# Fitting a helical minibinder to a folate pathway enzyme

The target was 2-amino-4-hydroxy-6-hydroxymethyldihydropteridine diphosphokinase, an enzyme of folate synthesis, from an unclassified member of Candidatus Margulisiibacteriota. The site was a surface of strands and loops, with hydrophobic side chains set among charged ones. A 63-residue minibinder lay against it with two helices.

Target sequence: MIKAFLSLGSNLGDKELNIKKAIEALQTAKGIDIMMVSNCYETLPEGGGRNQPFFLNNAVEILTTLTPHELLEKAQEIESNLGRTNKNDYSPRIIDIDIVLYGEDIIIEEDLTIPHPLMHERLFVLEPLYEIAPDAIHPVMGETVEKLLHQLQNGYGIYN

Starting binder: MSKEELLKLFKELNEEIKAEIKKQEDSPGYGDEKSKYFNKLVKVYFILIRKIIKLEEEIKEEQ

Backbone model:
């Protein structure tokens, strides 16, 4: 079994309920055992979309027998089932499930990049992870989640 | 070039690669060409991160 970390996010509808439903779906999935679930964090959207709704994010630690691609397929299945409305390209996304870490593996494939390439720059990823797994190691950075969070917080515009 | 100057250059390049990764992540993607481009960006980004870390360690050890 491999330890993996997921980042869940919602910016539409009942955000807490959407995240709860995603966790329940993960809990019932074959090959996934949920170990830790963080609190939810409300975060500002990153980038130029200043009028975009706030995200609600959390982190989930799992033990899994699924391969990285099998885990991705399961996450995508859950996203689709929870966000299923119509099939136009602009359908709202109720829930996002990202694989942020899979053991200490570095995976760069067509539809799967682990670690998430920008996770160390994102408070909405690092804060929930710090709550449940401060000692988890980022395999590219070679640092703990705790240290990455502190580095990100200390780098905020203070030294420009 | 000093190690400090090289470190500054790598950090500047890494910021440009990061910005391009962010653009690709936010854009609707299609086909093998976009995936290959994104993967190359991430590979370069990770390589630069590792080089920056190693260079910082070397500078620290030379004090």
């Amino acid at each position: 079994m491999i330890k993996a970390f997921l980042s869940l996010g919602s910016n539409l509808g009942d955000k807490e309920l959407n995240i709860k439903k995603a966790i329940e779906a993960l809990q019932t999935a074959k090959g996934i055992d949920i170990m830790m679930v963080s609190n939810c964090y409300e975060t500002l959207p990153e980038g130029g979309g200043r009028n975009q709704p706030f995200f609600l994010n959390n982190a989930v630690e799992i033990l899994t027998t699924l391969t990285p691609h099998e885990l991705l397929e399961k996450a995508q299945e859950i996203e689709s089932n929870l966000g299923r409305t119509n099939k136009n390209d602009y359908s709202p996304r109720i829930i996002d499930i990202d694989i942020v870490l899979y053991g200490e593996d570095i995976i760069i494939e067509e539809d799967l990049t682990i670690p998430h390439p920008l996770m160390h720059e994102r408070l909405f990823v690092l804060e929930p992870l710090y709550e449940i797994a401060p000692d988890a190691i980022h395999p590219v950075m070679g640092e703990t989640v705790e240290k990455l969070l502190h580095q990100l917080q200390n780098g905020y515009g203070i030294y420009n | 070039m000093s190690k400090e100057e090289l470190l500054k250059l790598f950090k500047e390049l890494n910021e440009e690669i990061k910005a391009e990764i962010k653009k690709q992540e936010d854009s609707p993607g299609y086909g093998d060409e976009k995936s290959k481009y994104f993967n190359k960006l991430v590979k370069v980004y990770f390589i630069l991160i590792r080089k920056i870390i190693k260079l910082e360690e070397e500078i620290k050890e030379e004090q």

All structures and outcomes here were computed, and none was tested in the lab.

At the start, the binder's first helix covered the target's L118 and formed salt bridges to E121 and R122. Its second helix laid V42, F46, I49 and I53 along a hydrophobic stretch that included the target's I108, P117, V140 and M141. Each design was made from the best one so far, called the template.

## 1. K11Q/E56K

With K11Q/E56K, one edit in each helix, the design ranked better than the start. Neither original residue had a steady target contact. Q11 now hydrogen-bonded to the backbone of the target's I158 and rested on Y159, while K56 bonded to the backbone of G157 and N160. The binder's N14 also gained a hydrogen bond to Y159.

Amides and lysines make good donors for exposed backbone carbonyls, and engaging the target's C-terminal tail probably drove the gain. Both edits were kept, their separate shares unknown.

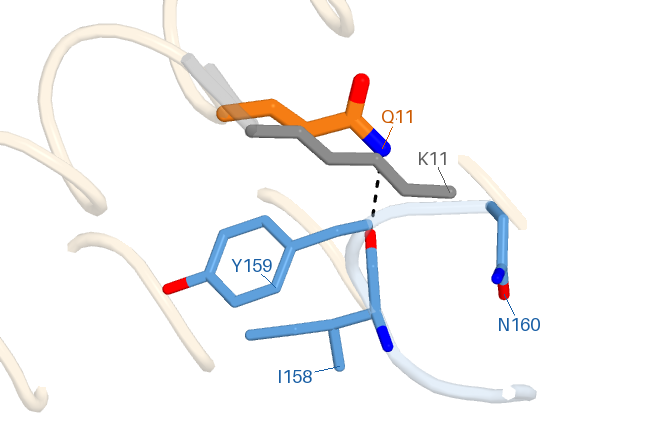
K11Q beside the target's I158, Y159 and N160, with the old side chain gray, the new one orange and target residues blue. Dashes in these pictures mark polar contacts in a single prediction; the description keeps to bonds found in a majority of the models.

## 2. S35K

S35K, in the second helix, left predicted binding essentially unchanged. Serine had hydrogen-bonded to the backbone of the target's E110, whereas lysine formed a salt bridge with D111. One polar contact apparently paid for the other, and the template stayed.

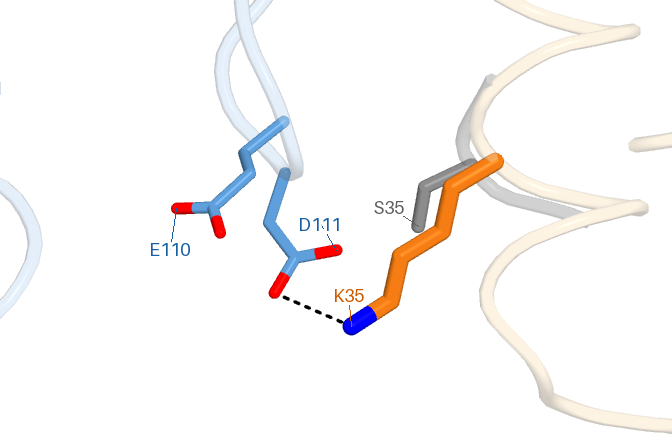
S35K near the target's E110 and D111.

## 3. K18G

The first-helix edit K18G ranked level with the template and was not kept. Lysine had lain against the target's L118 and paired with E121, while glycine only grazed L118. The contacts did not explain why losing a salt bridge cost so little.

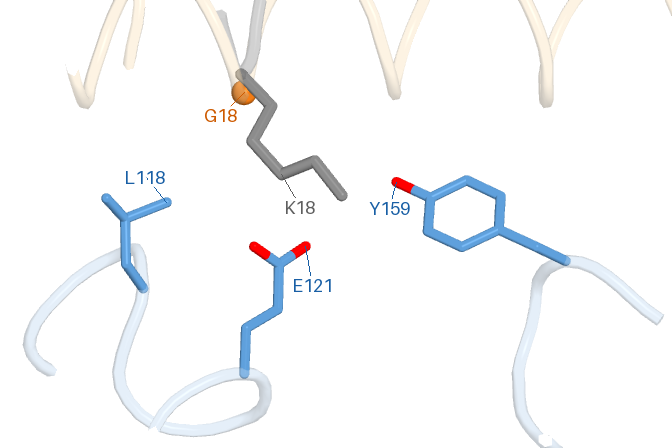
K18G with the target's L118, E121 and Y159.

## 4. E15M

E15M, also in the first helix, came out ahead in the prediction and entered the template. Both side chains leaned on the target's Y159, but flexible, nonpolar methionine plausibly suited an aromatic ring better than a carboxylate that prefers water. The gain came even though the binder's S35 lost its hold on the target's E110.

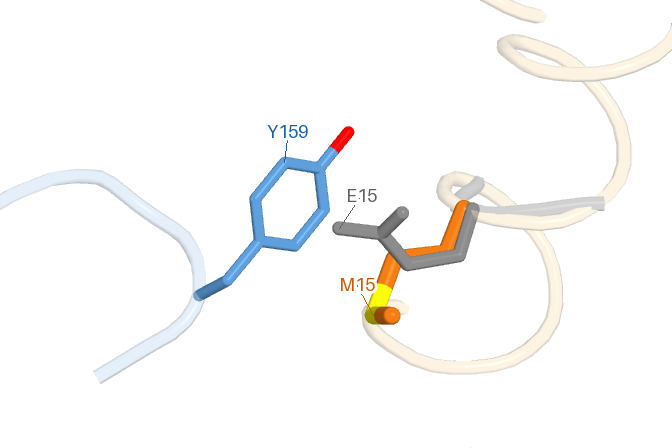
E15M against the target's Y159.

## 5. M15L/D26G

Pairing the first-helix edits M15L/D26G made no real difference to the ranking. Leucine still covered the target's Y159, suggesting that another nonpolar side chain could serve there. Glycine gave up a backbone hydrogen bond to the target's Y90. Neither edit was carried forward.

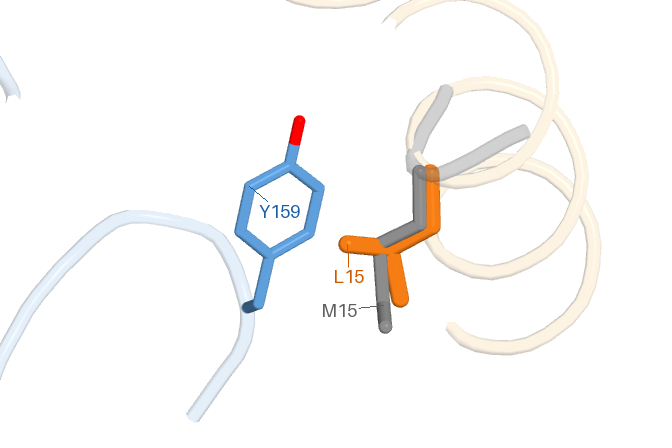
M15L next to the target's Y159.

## 6. E25R/K56Y

Predicted binding was sharply reduced by E25R/K56Y, and both edits were dropped. In the template, E25 had engaged the target's H116 and R122, and K56 had held the tail backbone. The new design could not be placed reliably, so its contacts were unknown. Arginine may have been repelled by R122, and tyrosine may have been a poor substitute for lysine at the tail.

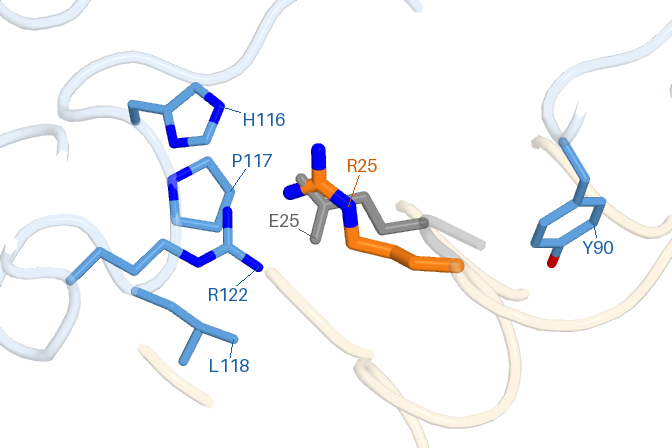
E25R with the target's H116, P117, L118 and R122.

## 7. Y45E/I49M

Y45E/I49M, both in the second helix, ranked far worse and was discarded. The binder's Y45 had covered the target's P117, L118 and H120 and hydrogen-bonded to the histidine. Glutamate retained only L118. Methionine kept the target's V140 and M141 but traded I158 for H120. A charge beside nonpolar residues was a likely cost, though the change of shape at 49 could also have mattered.

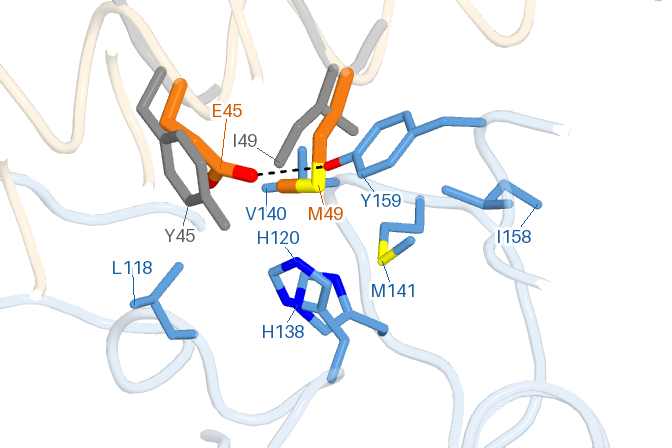
Y45E/I49M among the target's L118, H120, V140, M141 and I158.

## 8. N14D/K56E

N14D/K56E fell far behind in the prediction, leaving the template in place. Aspartate lost the hydrogen bond that N14 had made to the target's Y159. Glutamate, unable to donate to backbone carbonyls, lost the bonds to G157 and N160. The binder's I49 and I53 also came off the target's I158, consistent with a general loosening of the tail.

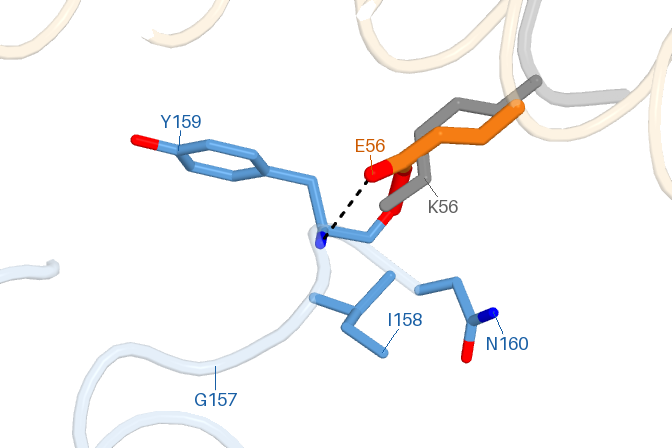
K56E beside the target's G157, I158, Y159 and N160.

## 9. N14Y/S35K/N39A/Y45L

Predicted binding improved with N14Y/S35K/N39A/Y45L, which became the template. From the first helix, Y14 exchanged the target's Y159 for hydrogen bonds to H120 and E121 and packing against E121 and I158. In the second, K35 rested on the target's E110, while the smaller A39 and L45 gave up hydrogen bonds to E109 and H120 and only skimmed the surface. The binder's K36 and F38 gained contacts with E110 and P117, respectively.

The new tyrosine may have taken over the old one's role at H120, although no edit could be credited alone.

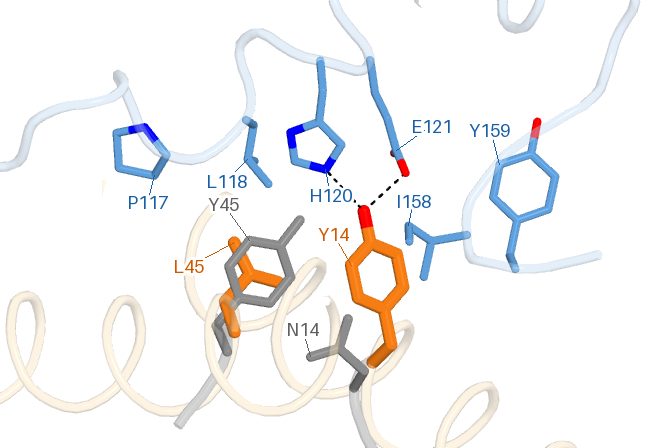
N14Y/Y45L around the target's P117, L118, H120, E121 and I158.

## 10. D26M/S27V

The ranking held steady with D26M/S27V, and the template was retained. These positions, where the first helix gave way to the loop, had no lasting target contact before or after, so the added nonpolar surface apparently found no partner.

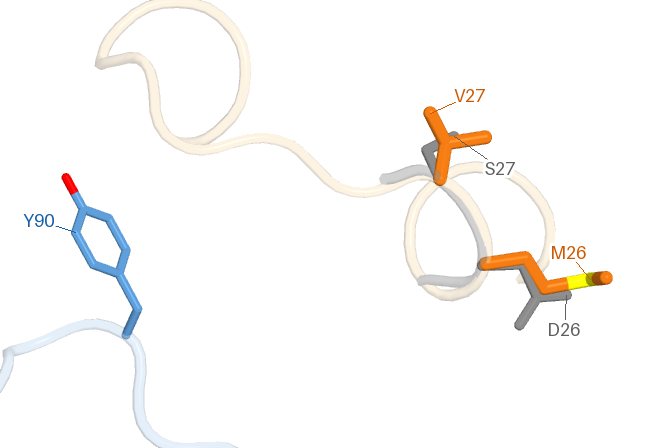
D26M/S27V with the target's Y90.

## 11. E25D/D26H/A39L/I49V

E25D/D26H/A39L/I49V ranked much worse and was set aside. Aspartate kept the charge at 25 but, one carbon shorter, lost the salt bridge to the target's R122. H26 made no steady contact, L39 settled against the target's I108, E109 and E110, and V49 kept the same partners as isoleucine. Elsewhere, the binder's K36 and F38 lost their contacts, and its D32 came near the like-charged E110 of the target. Lost reach at 25 was one plausible cause among several.

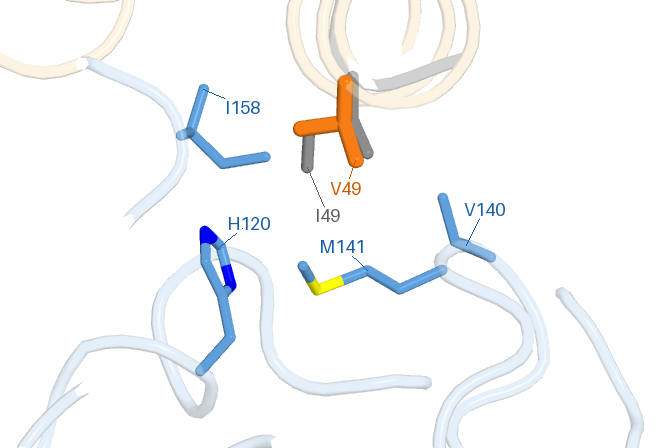
I49V among the target's H120, V140, M141 and I158.

## 12. Y14R/F38W

Y14R/F38W reduced predicted binding and was not adopted. Arginine held the target's I158 and bonded to its backbone, but lost tyrosine's hydrogen bonds to H120 and E121. The binder's Q11 and M15 also slipped off Y159. Since W38, in the second helix, met the target's P117 as phenylalanine had, position 14 seemed the likelier cause.

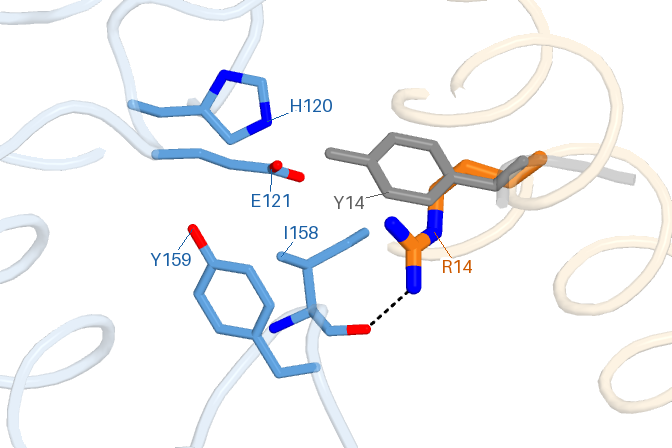
Y14R with the target's H120, E121, I158 and Y159.

## 13. E25Y/I49V

The E25Y/I49V design came out behind in the prediction and was dropped. Tyrosine replaced the salt bridge to the target's R122 with glancing contacts, and valine no longer reached M141. Either the lost charge pair or the thinner packing could have been responsible.

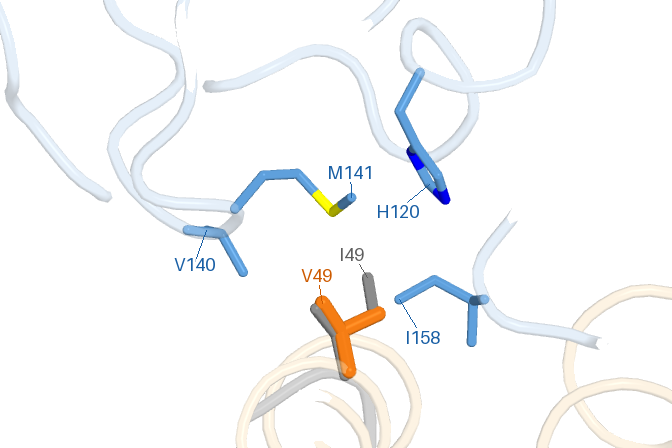
I49V near the target's H120, V140, M141 and I158.

## 14. K35Q

K35Q ranked about the same as the template, which stayed. Glutamine lay against the target's E110 just as lysine had, suggesting that this contact did not depend on a positive charge.

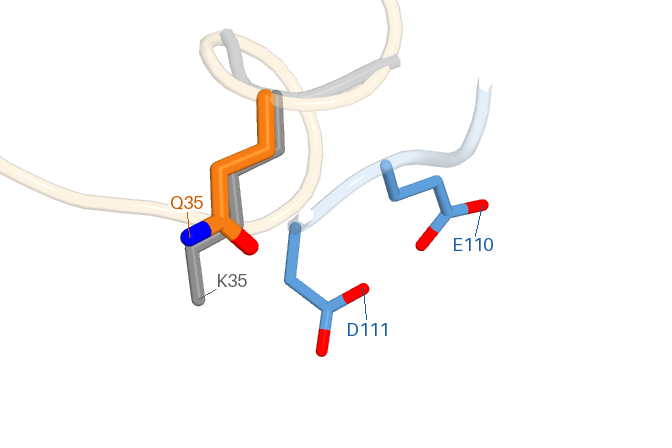
K35Q beside the target's E110 and D111.

## 15. G29D

Predicted binding was unchanged by G29D, and the edit was not kept. Neither residue at this loop position touched the target consistently, so the new charge probably stayed in solvent.

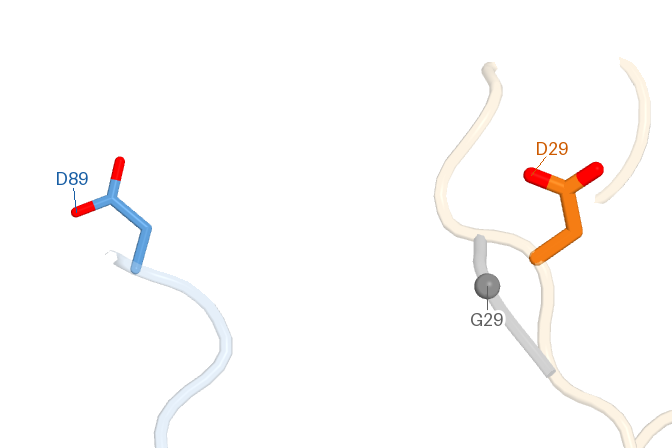
G29D with the target's D89.

## 16. S27A

The loop edit S27A came out even in the prediction. Alanine brushed the target's Y90, and the binder's K35 picked up a contact with D111. These additions were apparently too small to matter, and the template stood.

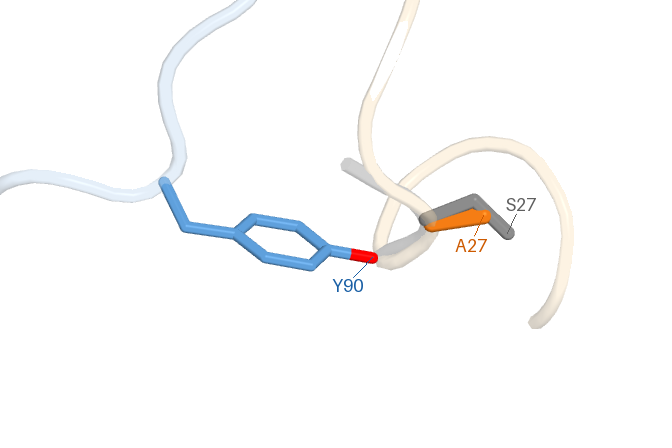
S27A near the target's Y90.

## 17. I53V/K56P

I53V/K56P, late in the second helix, ranked worse and was rejected. Valine lost the target's I158 and scarcely reached M141, while proline lost the hydrogen bonds to G157 and N160. Both edits likely weakened the hold on the tail, and proline, which lacks a backbone NH, may also have disturbed the helix.

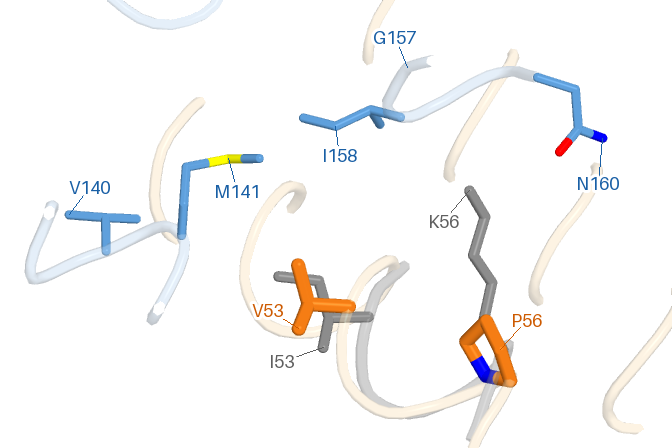
I53V/K56P with the target's M141, G157, I158 and N160.

## The final design

Design 9 was the best overall and ranked far better than the start, with a confidently predicted interface. It carried K11Q/N14Y/E15M/S35K/N39A/Y45L/E56K.

Final binder: MSKEELLKLFQELYMEIKAEIKKQEDSPGYGDEKKKYFAKLVKVLFILIRKIIKLKEEIKEEQ

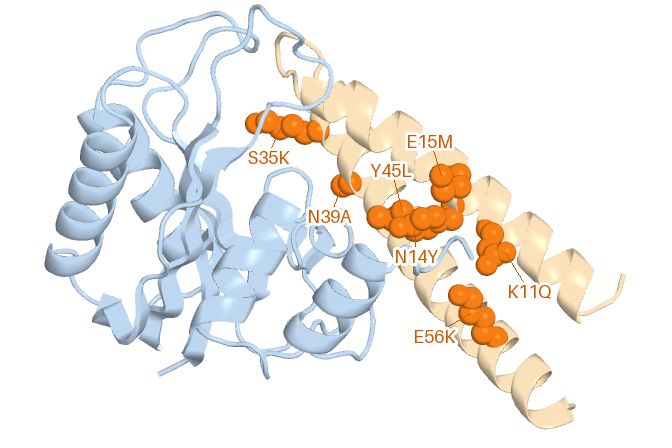
The final complex, with the target pale blue, the binder pale orange and side chains that differ from the start as orange spheres.

## What this target wants from a binder

The predictions favored a binder that covered the target's hydrophobic stretch and also held its tail, from G157 to N160. On the binder, V42 and F46, which were never edited, covered the area around the target's I108 and P117. Isoleucines at 49 and 53 spanned the target's M141 and I158.

Around the tail, the favored binder residues were hydrogen bond donors at 11 and 56 (glutamine and lysine) and a nonpolar side chain at 15, where methionine gave the only gain traced to a single edit. Tyrosine at 14 connected this region to the target's H120 and E121. Further along, glutamate at 25 had both the charge and the reach for the target's R122.

The predictions argued against replacing the binder's E25, K56 or Y14, reshaping I49 or I53, and putting acidic residues at 14 or 45, though each of these warnings came from combined edits. Binder positions 18, 26, 27, 29 and 35 tolerated substitutions, but showed no predicted gain of their own.